# Fitting a nanobody to a molybdopterin synthase sulfur carrier subunit

A surface that mixes hydrophobic and charged side chains poses a double chemical problem. A binder must cover the nonpolar groups while compensating nearby polar groups for the water they lose. The site considered here, on a bacterial molybdopterin synthase sulfur carrier subunit, sets a helix bearing tryptophan, isoleucine and leucine among lysines and carboxylates.

Target sequence: MKIKLRFFGQLRDLTKRDEIELEVQNKTTVGDLIWLVGERFPQLREHLKVVSFAVDNEYATKDSELKDGNEVGLLPPISGGSHG

Starting nanobody: QVQLVESGGGVVQTGDSLMLSCTVSGHISGLSIMGWFRQTPRKQREFVAAISIRNGVTIYGNSVKGRFTVSRDNAKNMVYLRMNSLKPEDTAVYFCAVYVDVSPDPFSFGYEEYWGQGTQVTVSS

The predicted pose of the binder on its target:
């Protein structure tokens, strides 16, 4: 199945991309996807330890199963609640 | 503390099969993915295969797809790599690695990775 992965904040700068498309097996979870991203983009590995994830614009747990065509956003943390 | 014990390496001939095993011991709450990597002379470490512990989703490197199979035994915290149709190019030190999610928050993710010492596989022509 195909997943669209979107990079936000400094993840966009580190990857030089807004988004990529990945092909994964059925039953792949958000957690599996994050591991795969760390293998594809080693420069992200430390950042991936603290990102949040959204599936089709709703926050998801790491155990959430993905469906074909899902859009997964990787959202770095916002410091102090006053981040601009 | 997490410990990995690899076994099954050895010297075989072209066309043979071999099965590697990796046992993970210690307190491994959050064990998520187990995988195999290999180091050949003159090359950087290469991804071979991985399996998700929860759902059994597998991922293979292009050079081994169709010849190697990764599998798991969750009850024993073991992962296996069955290598068929071995070639001299498969000669390498094979490493087991595990990835543990240490974040208690279901909405965030933090991996710690642990590596075995490696086992030599040598394929004679």
């Amino acid at each position: 199945m195909k997943i669209k992965l979107r990079f936000f904040g400094q993840l966009r700068d580190l990857t030089k991309r807004d988004e990529i498309e990945l092909e994964v097996q059925n039953k792949t979870t958000v957690g599996d996807l994050i591991w795969l991203v760390g293998e594809r983009f080693p420069q992200l590995r430390e950042h991936l330890k603290v990102v949040s994830f959204a599936v089709d614009n709703e926050y998801a747990t790491k155990d959430s199963e993905l469906k074909d065509g899902n859009e997964v956003g990787l959202l770095p943390p916002i410091s102090g609640g006053s981040h601009g | 503390q997490v410990q990995l014990v690899e076994s099954g390496g050895g010297v075989v001939q072209t066309g043979d099969s071999l099965m590697l095993s990796c046992t993970v011991s210690g307190h491994i709450s959050g064990l998520s993915i187990m995988g195999w990597f290999r180091q050949t002379p003159r090359k950087q470490r290469e991804f071979v295969a991985a399996i998700s512990i929860r759902n059994g989703v597998t991922i293979y490197g292009n050079s081994v797809k169709g010849r190697f199979t990764v599998s798991r035994d969750n009850a024993k915290n073991m992962v296996y790599l069955r290598m068929n149709s071995l070639k001299p190019e498969d000669t390498a030190v094979y490493f087991c690695a595990v990835y543990v999610d240490v974040s208690p928050d279901p909405f965030s993710f933090g991996y710690e990775e642990y590596w075995g010492q490696g086992t030599q596989v040598t394929v004679s022509s």

Numbering is sequential along each chain and follows no antibody scheme. All structures are predictions, and every effect on binding is computed from the modelled interface rather than measured.

In the starting complex, binder residues Ile33, Phe47, Ala50, Ile59 and Tyr99 surround target Trp35. CDR2 makes polar contacts with target Gln25, Lys27, Asp32 and Asp63, while CDR3 gathers around target Lys62. Each candidate carries one or more binder substitutions and is compared with the working design, the best sequence up to that point.

## D105E

D105E leaves predicted affinity essentially unchanged. This CDR3 position hydrogen-bonds to target Lys62 through its backbone, whether aspartate or glutamate is present, so the extra methylene apparently has little to act on. The starting sequence remains the working design.

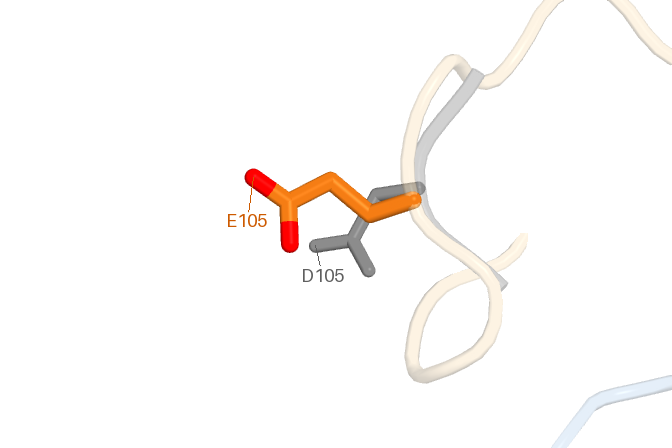
D105E is shown with the old side chain gray and the new one orange; target residues, blue in these close-ups, are too distant to be drawn here. Each close-up shows one of several predicted models, with close polar atoms joined by dashes; some don't hold up in repeat predictions, and the text doesn't count them.

## S108T

With S108T, computed binding goes up, and the candidate becomes the working design. Serine and threonine at this CDR3 position make the same backbone hydrogen bond to target Lys62, so the contacts do not explain the gain. The β-branched threonine may restrict the loop to a more suitable shape.

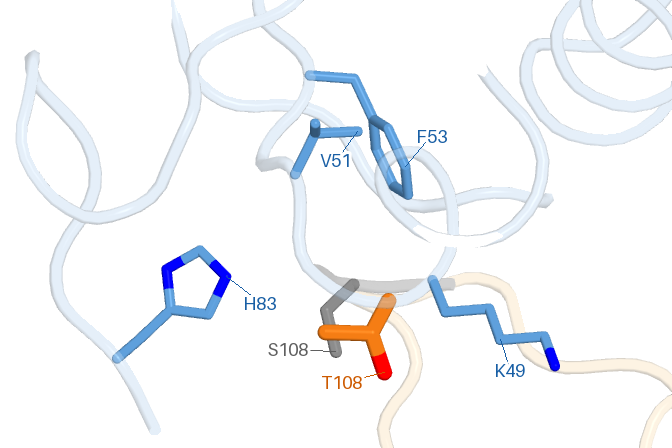
S108T is shown with target Lys49, Val51, Phe53 and His83.

## Y99Q and D105V

Combining Y99Q and D105V in CDR3 makes predicted affinity fall steeply. Beforehand, binder Tyr99 lies against target Trp35 and the backbone of binder Asp105 bonds to target Lys62; afterwards, the nanobody cannot be placed reliably. Loss of an aromatic partner for the tryptophan is a plausible cause, although the valine may also contribute.

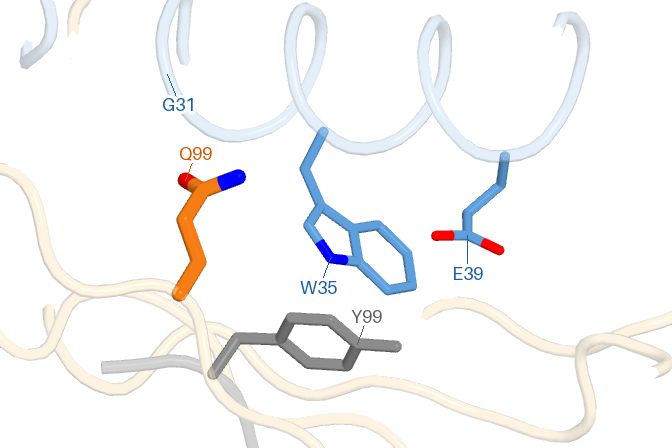
Y99Q is shown with target Gly31, Trp35 and Glu39.

## S103L

The S103L candidate comes out level in the prediction and is not kept. Leucine preserves the serine's hydrogen bond from the CDR3 backbone to target Lys62. A main-chain contact needs no hydroxyl, which probably explains the tolerance for a larger, nonpolar residue.

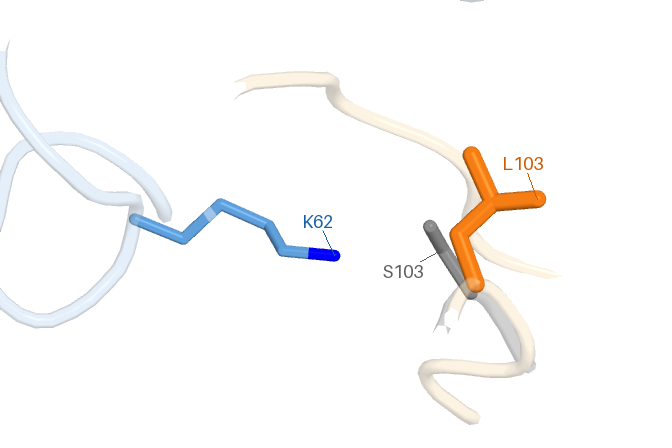
S103L appears beside target Lys62.

## S52R

S52R sends computed binding down. In CDR2, serine hydrogen-bonds to target Asp32, whereas arginine lies against that residue, forms salt bridges with it and target Asp63, and bonds to target Thr29. Meanwhile, binder Asp101 loses its packing against target Lys62. The new ion pairs may not repay the cost of desolvating and accommodating such a long side chain.

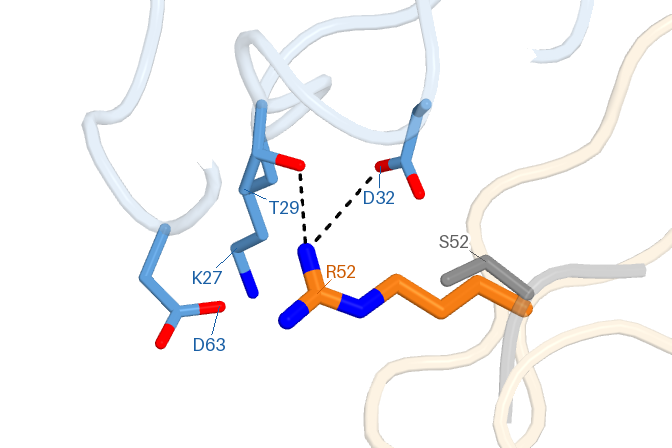
S52R is shown among target Lys27, Thr29, Asp32 and Asp63.

## R54N

Predicted affinity holds steady with R54N, and the working design keeps its arginine. The substitution removes a CDR2 salt bridge to target Asp63, and asparagine finds no lasting partner. That bridge seems to contribute little, as is common when water competes for both charges.

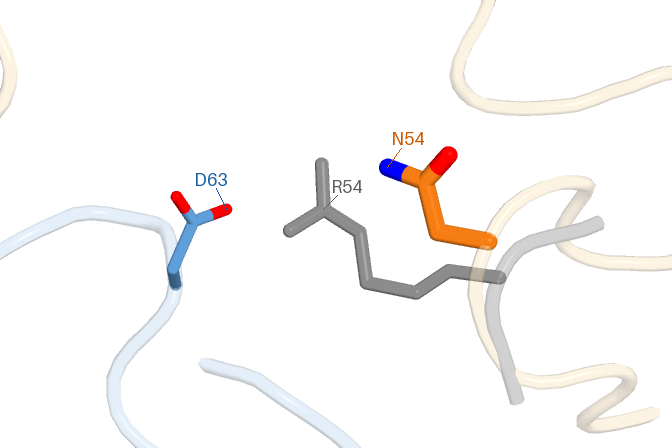
R54N appears with target Asp63.

## F109G

F109G makes no appreciable difference to computed binding and is set aside. The CDR3 phenylalanine rests against target Gly31, Ile34 and Phe53, while glycine instead makes a main-chain hydrogen bond with the backbone of target Val51. Binder Tyr111 regains a bond to the backbone of target Gly31, and binder Glu112 pairs with target Lys49, although binder Ser103 loses its bond to target Lys62. A rearranged loop appears to compensate for the missing ring.

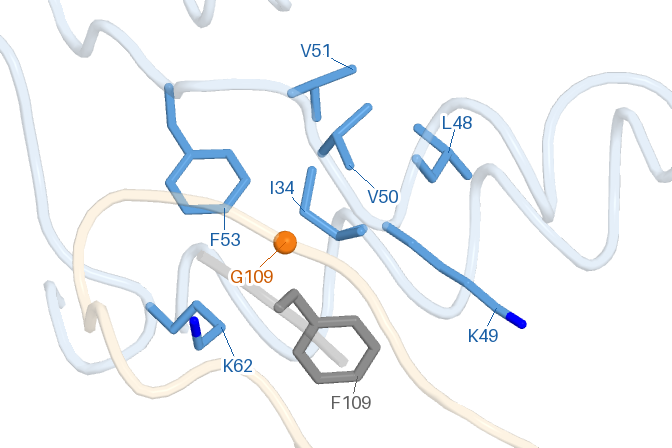
F109G is shown with target residues including Ile34, Lys49, Val51, Phe53 and Lys62.

## N55V and S103T

The candidate carrying N55V and S103T comes out behind in the prediction. Binder Asn55 in CDR2 hydrogen-bonds to target Asp32 and the backbone of target Lys27; valine merely lies against the lysine, and binder Ser52 also releases the aspartate. Binder Thr103 keeps the backbone bond to target Lys62 and adds a side-chain bond. Disruption of the CDR2 network is the likelier cause, but the effects are not separated.

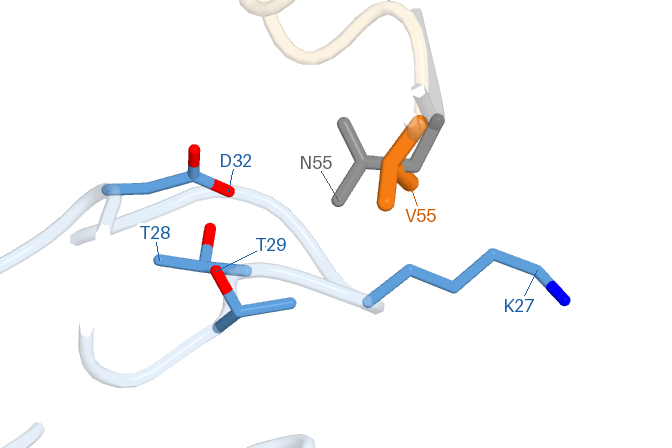
N55V is shown with target Lys27, Thr28, Thr29 and Asp32.

## S52D and I59L

When S52D is paired with I59L, computed binding goes down sharply, and no dependable complex emerges. The original CDR2 serine bonds to target Asp32, and the isoleucine touches target Trp35. Aspartate would put like charges together, while leucine could alter the fit against the indole ring. Either or both could be responsible.

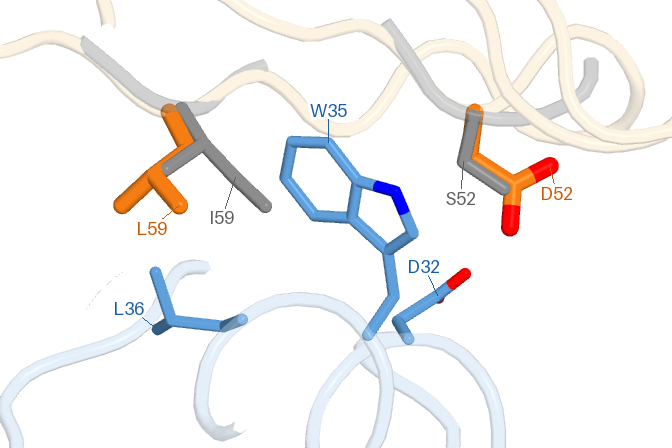
S52D and I59L, laid onto the earlier design's pose, are shown with target Asp32, Trp35 and Leu36.

## T58D

Predicted affinity falls with T58D. This CDR2 threonine hydrogen-bonds to target Gln25 through backbone and side chain, but the aspartate variant has an uncertain binding mode. A carboxylate cannot donate a hydrogen bond as a hydroxyl does, which may matter, though there are no reliable new contacts to confirm it.

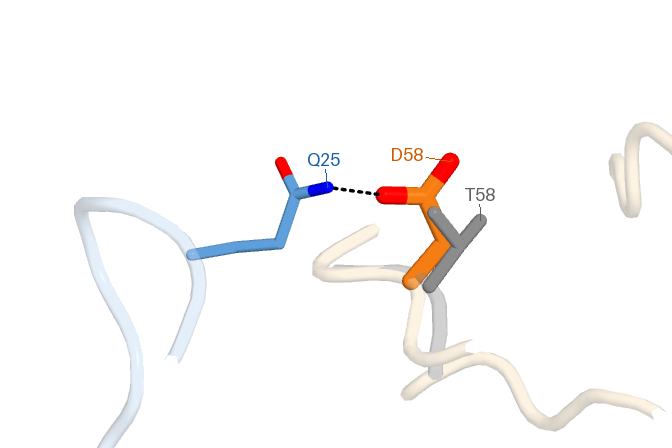
T58D appears beside target Gln25.

## I33V

I33V puts the candidate behind in the prediction. Both side chains reach from CDR1 to target Trp35, and binder Glu113 even recovers a salt bridge with target Arg45, so no lost contact accounts for the result. Valine, smaller by one carbon, may cover the indole less completely.

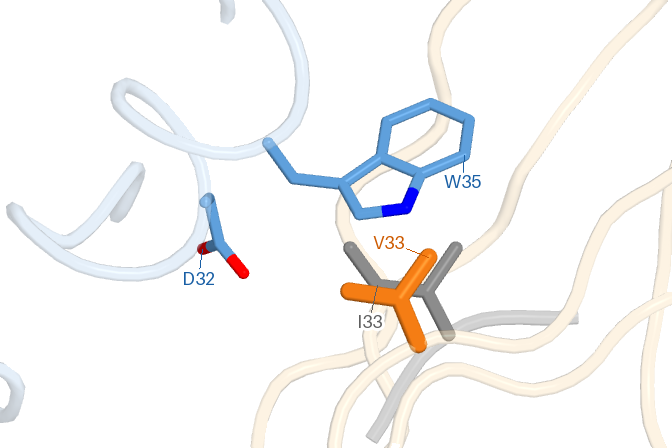
I33V is shown with target Asp32 and Trp35.

## R54S

With R54S, computed binding stays where it was, as does the working design. Serine, like asparagine earlier, gives up the salt bridge to target Asp63 without a stable replacement. Their agreement strengthens the inference that this CDR2 charge is dispensable.

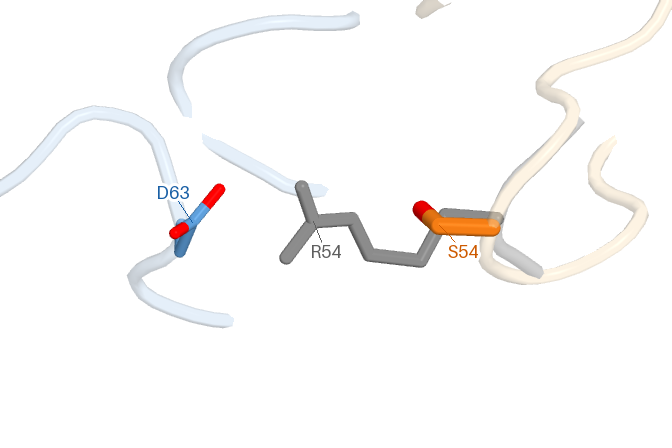
R54S appears with target Asp63.

## T108G and F109P

Together, T108G and F109P come out far behind in the prediction. In the working design, the backbone of binder Thr108 bonds to target Lys62, and binder Phe109 covers target Gly31, Ile34 and Phe53. The candidate adopts no trustworthy orientation. Since F109G is tolerated, losing the ring seems an insufficient explanation; a flexible glycine beside a constrained proline more probably distorts CDR3.

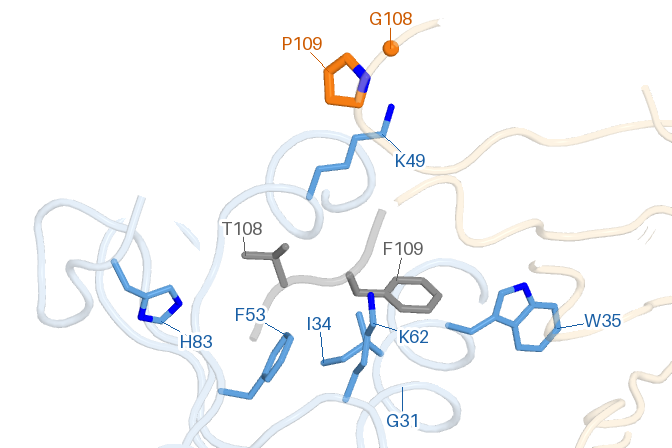
T108G and F109P are overlaid on the earlier design's pose, with target residues including Gly31, Ile34, Phe53 and Lys62.

## F107Y

F107Y has little effect on predicted affinity and is not adopted. Either ring at this CDR3 position lies against target Ala60 and Thr61, and the added hydroxyl finds no hydrogen-bond partner on the target. Binder Asp101 loses its packing against target Lys62 without evident net cost.

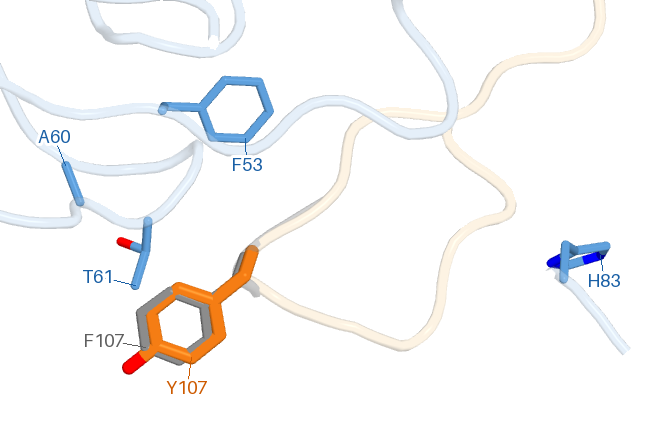
F107Y is shown with target Phe53, Ala60, Thr61 and His83.

## D105S and G110D

With D105S and G110D, predicted affinity rises greatly, and both CDR3 substitutions enter the working design. Binder Ser105 retains the backbone bond to target Lys62, while binder Asp110 settles against target Lys49, where glycine had no persistent contact. Binder Ser103 and Thr108 lose their backbone bonds to target Lys62, and binder Phe107 leaves target Ala60. The gain could come from removing the charge at 105, replacing the mobile glycine at 110, or both.

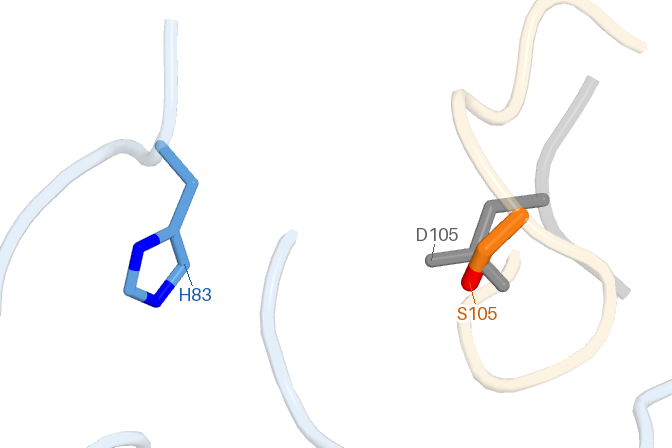
D105S appears with target His83.

## D110A

The D110A candidate comes out even in the prediction, so aspartate stays. Alanine rests against target Lys49 just as aspartate does. The preceding gain therefore seems not to require a negative charge at binder position 110, although having a side chain there may still help.

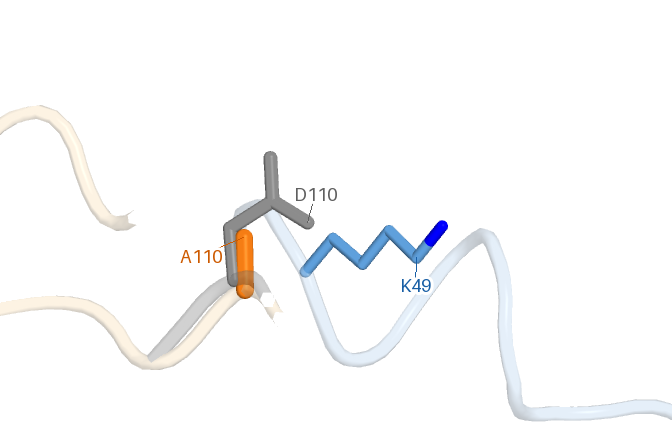
D110A is shown beside target Lys49.

## I33L and F107L

Introducing I33L with F107L leaves computed binding about the same, and neither is retained. Binder Leu33 maintains the contact with target Trp35. Binder Leu107 trades the ring's packing against target Thr61 for glancing contacts with target Val51, Ser52, Phe53, Ala60 and Thr61. Elsewhere, binder Thr108 meets target Val50 and binder Ile59 leaves target Leu36. Leucine may preserve the bulk that valine lacks at position 33, though opposing effects could also cancel.

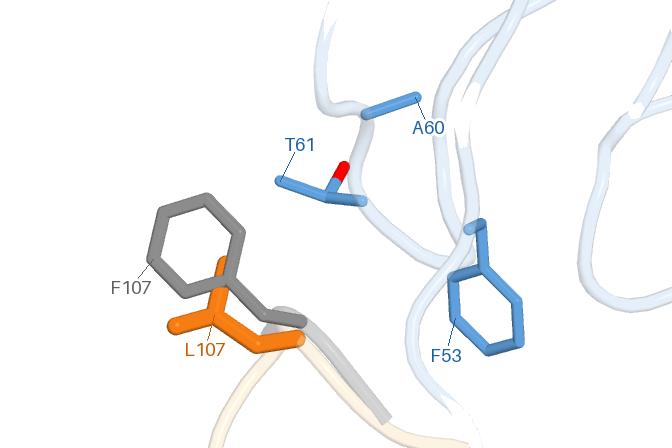
F107L is shown with target Phe53, Ala60 and Thr61.

## F109V

F109V comes out ahead in the prediction and is carried forward. The CDR3 phenylalanine at this stage touches target Gly31, Ile34 and Lys62; valine exchanges the glycine contact for target Phe53. Binder Ser103 and Thr108 recover their backbone bonds to target Lys62, and binder Asn55 closes against target Lys27, while binder Ile59 loses target Leu36. A compact, branched side chain may let the loop settle while supplying the nonpolar contact that glycine cannot.

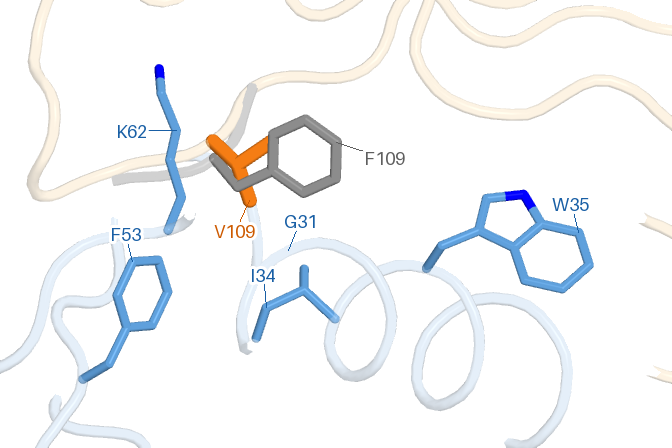
F109V is shown among target Gly31, Ile34, Trp35, Phe53 and Lys62.

## D101F and S103T

With D101F and S103T in CDR3, predicted affinity falls by a large margin. Binder Phe101 still touches target Lys62 but cannot reproduce the aspartate's salt bridge, and binder residues 103 and 108 lose their backbone bonds to that lysine. Binder Asn55 swaps packing against target Lys27 for a bond to target Asp32, and binder Ile59 regains target Leu36. Because S103L is neutral in an earlier background, leaving the lysine without its countercharge is the likelier cause, but neither substitution is tested alone.

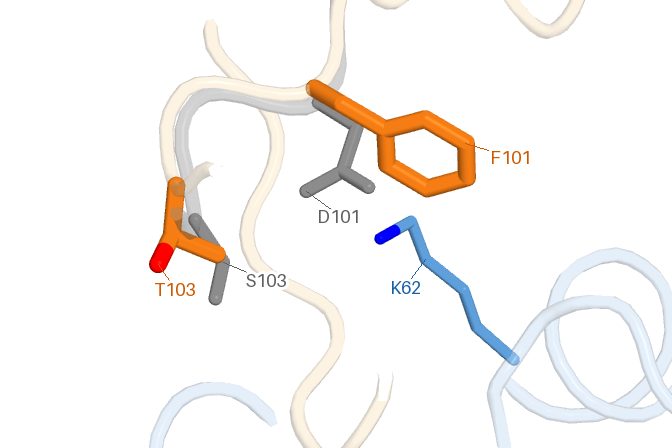
D101F and S103T are shown with target Lys62.

## The design with D105S, S108T, F109V and G110D

The best design overall carries D105S, S108T, F109V and G110D, all in CDR3. Its computed binding is far above that of the starting nanobody, and its interface is predicted with confidence.

Final sequence: QVQLVESGGGVVQTGDSLMLSCTVSGHISGLSIMGWFRQTPRKQREFVAAISIRNGVTIYGNSVKGRFTVSRDNAKNMVYLRMNSLKPEDTAVYFCAVYVDVSPSPFTVDYEEYWGQGTQVTVSS

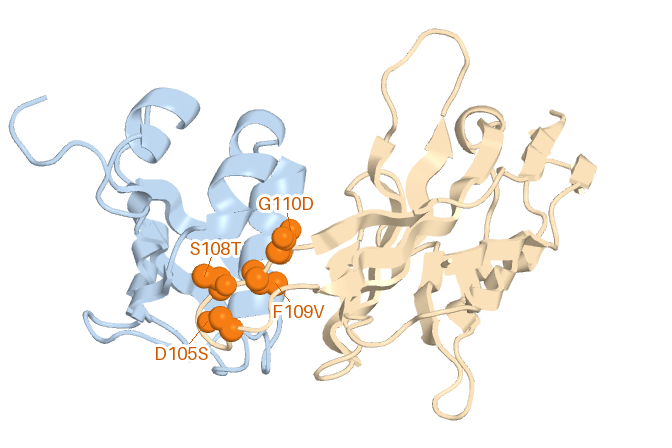
The whole final complex is shown with the target pale blue, the binder pale orange and the side chains that differ from the start as orange spheres.

## What the target asks of a binder

The predictions favor a hydrophobic enclosure for target Trp35, built from binder Ile33, Phe47, Ala50, Ile59, Tyr99 and Tyr111. They also favor a polar enclosure for target Lys62, with a carboxylate at binder position 101 and backbone hydrogen bonds from 103, 105, 106 and 108. Within CDR3, the preferred residues are threonine at 108, valine at 109, and serine at 105 combined with aspartate or alanine at 110. In CDR2, the small, neutral, polar side chains of binder Ser52 and Asn55 suit the region around target Lys27 and Asp32, and threonine is preferred to aspartate at binder position 58. Binder positions 54 and 107 appear more permissive.

The predictions disfavor shortening binder Ile33 to valine, placing arginine at 52 or placing aspartate at 58. Paired substitutions add less certain warnings against an acid at 52, against replacing binder Asn55, Tyr99 or Asp101 with unlike chemistry, and against glycine followed by proline at 108 and 109. Extra salt bridges do not reliably raise predicted affinity on this charged surface, where the fit around the target's tryptophan and lysine appears to matter more.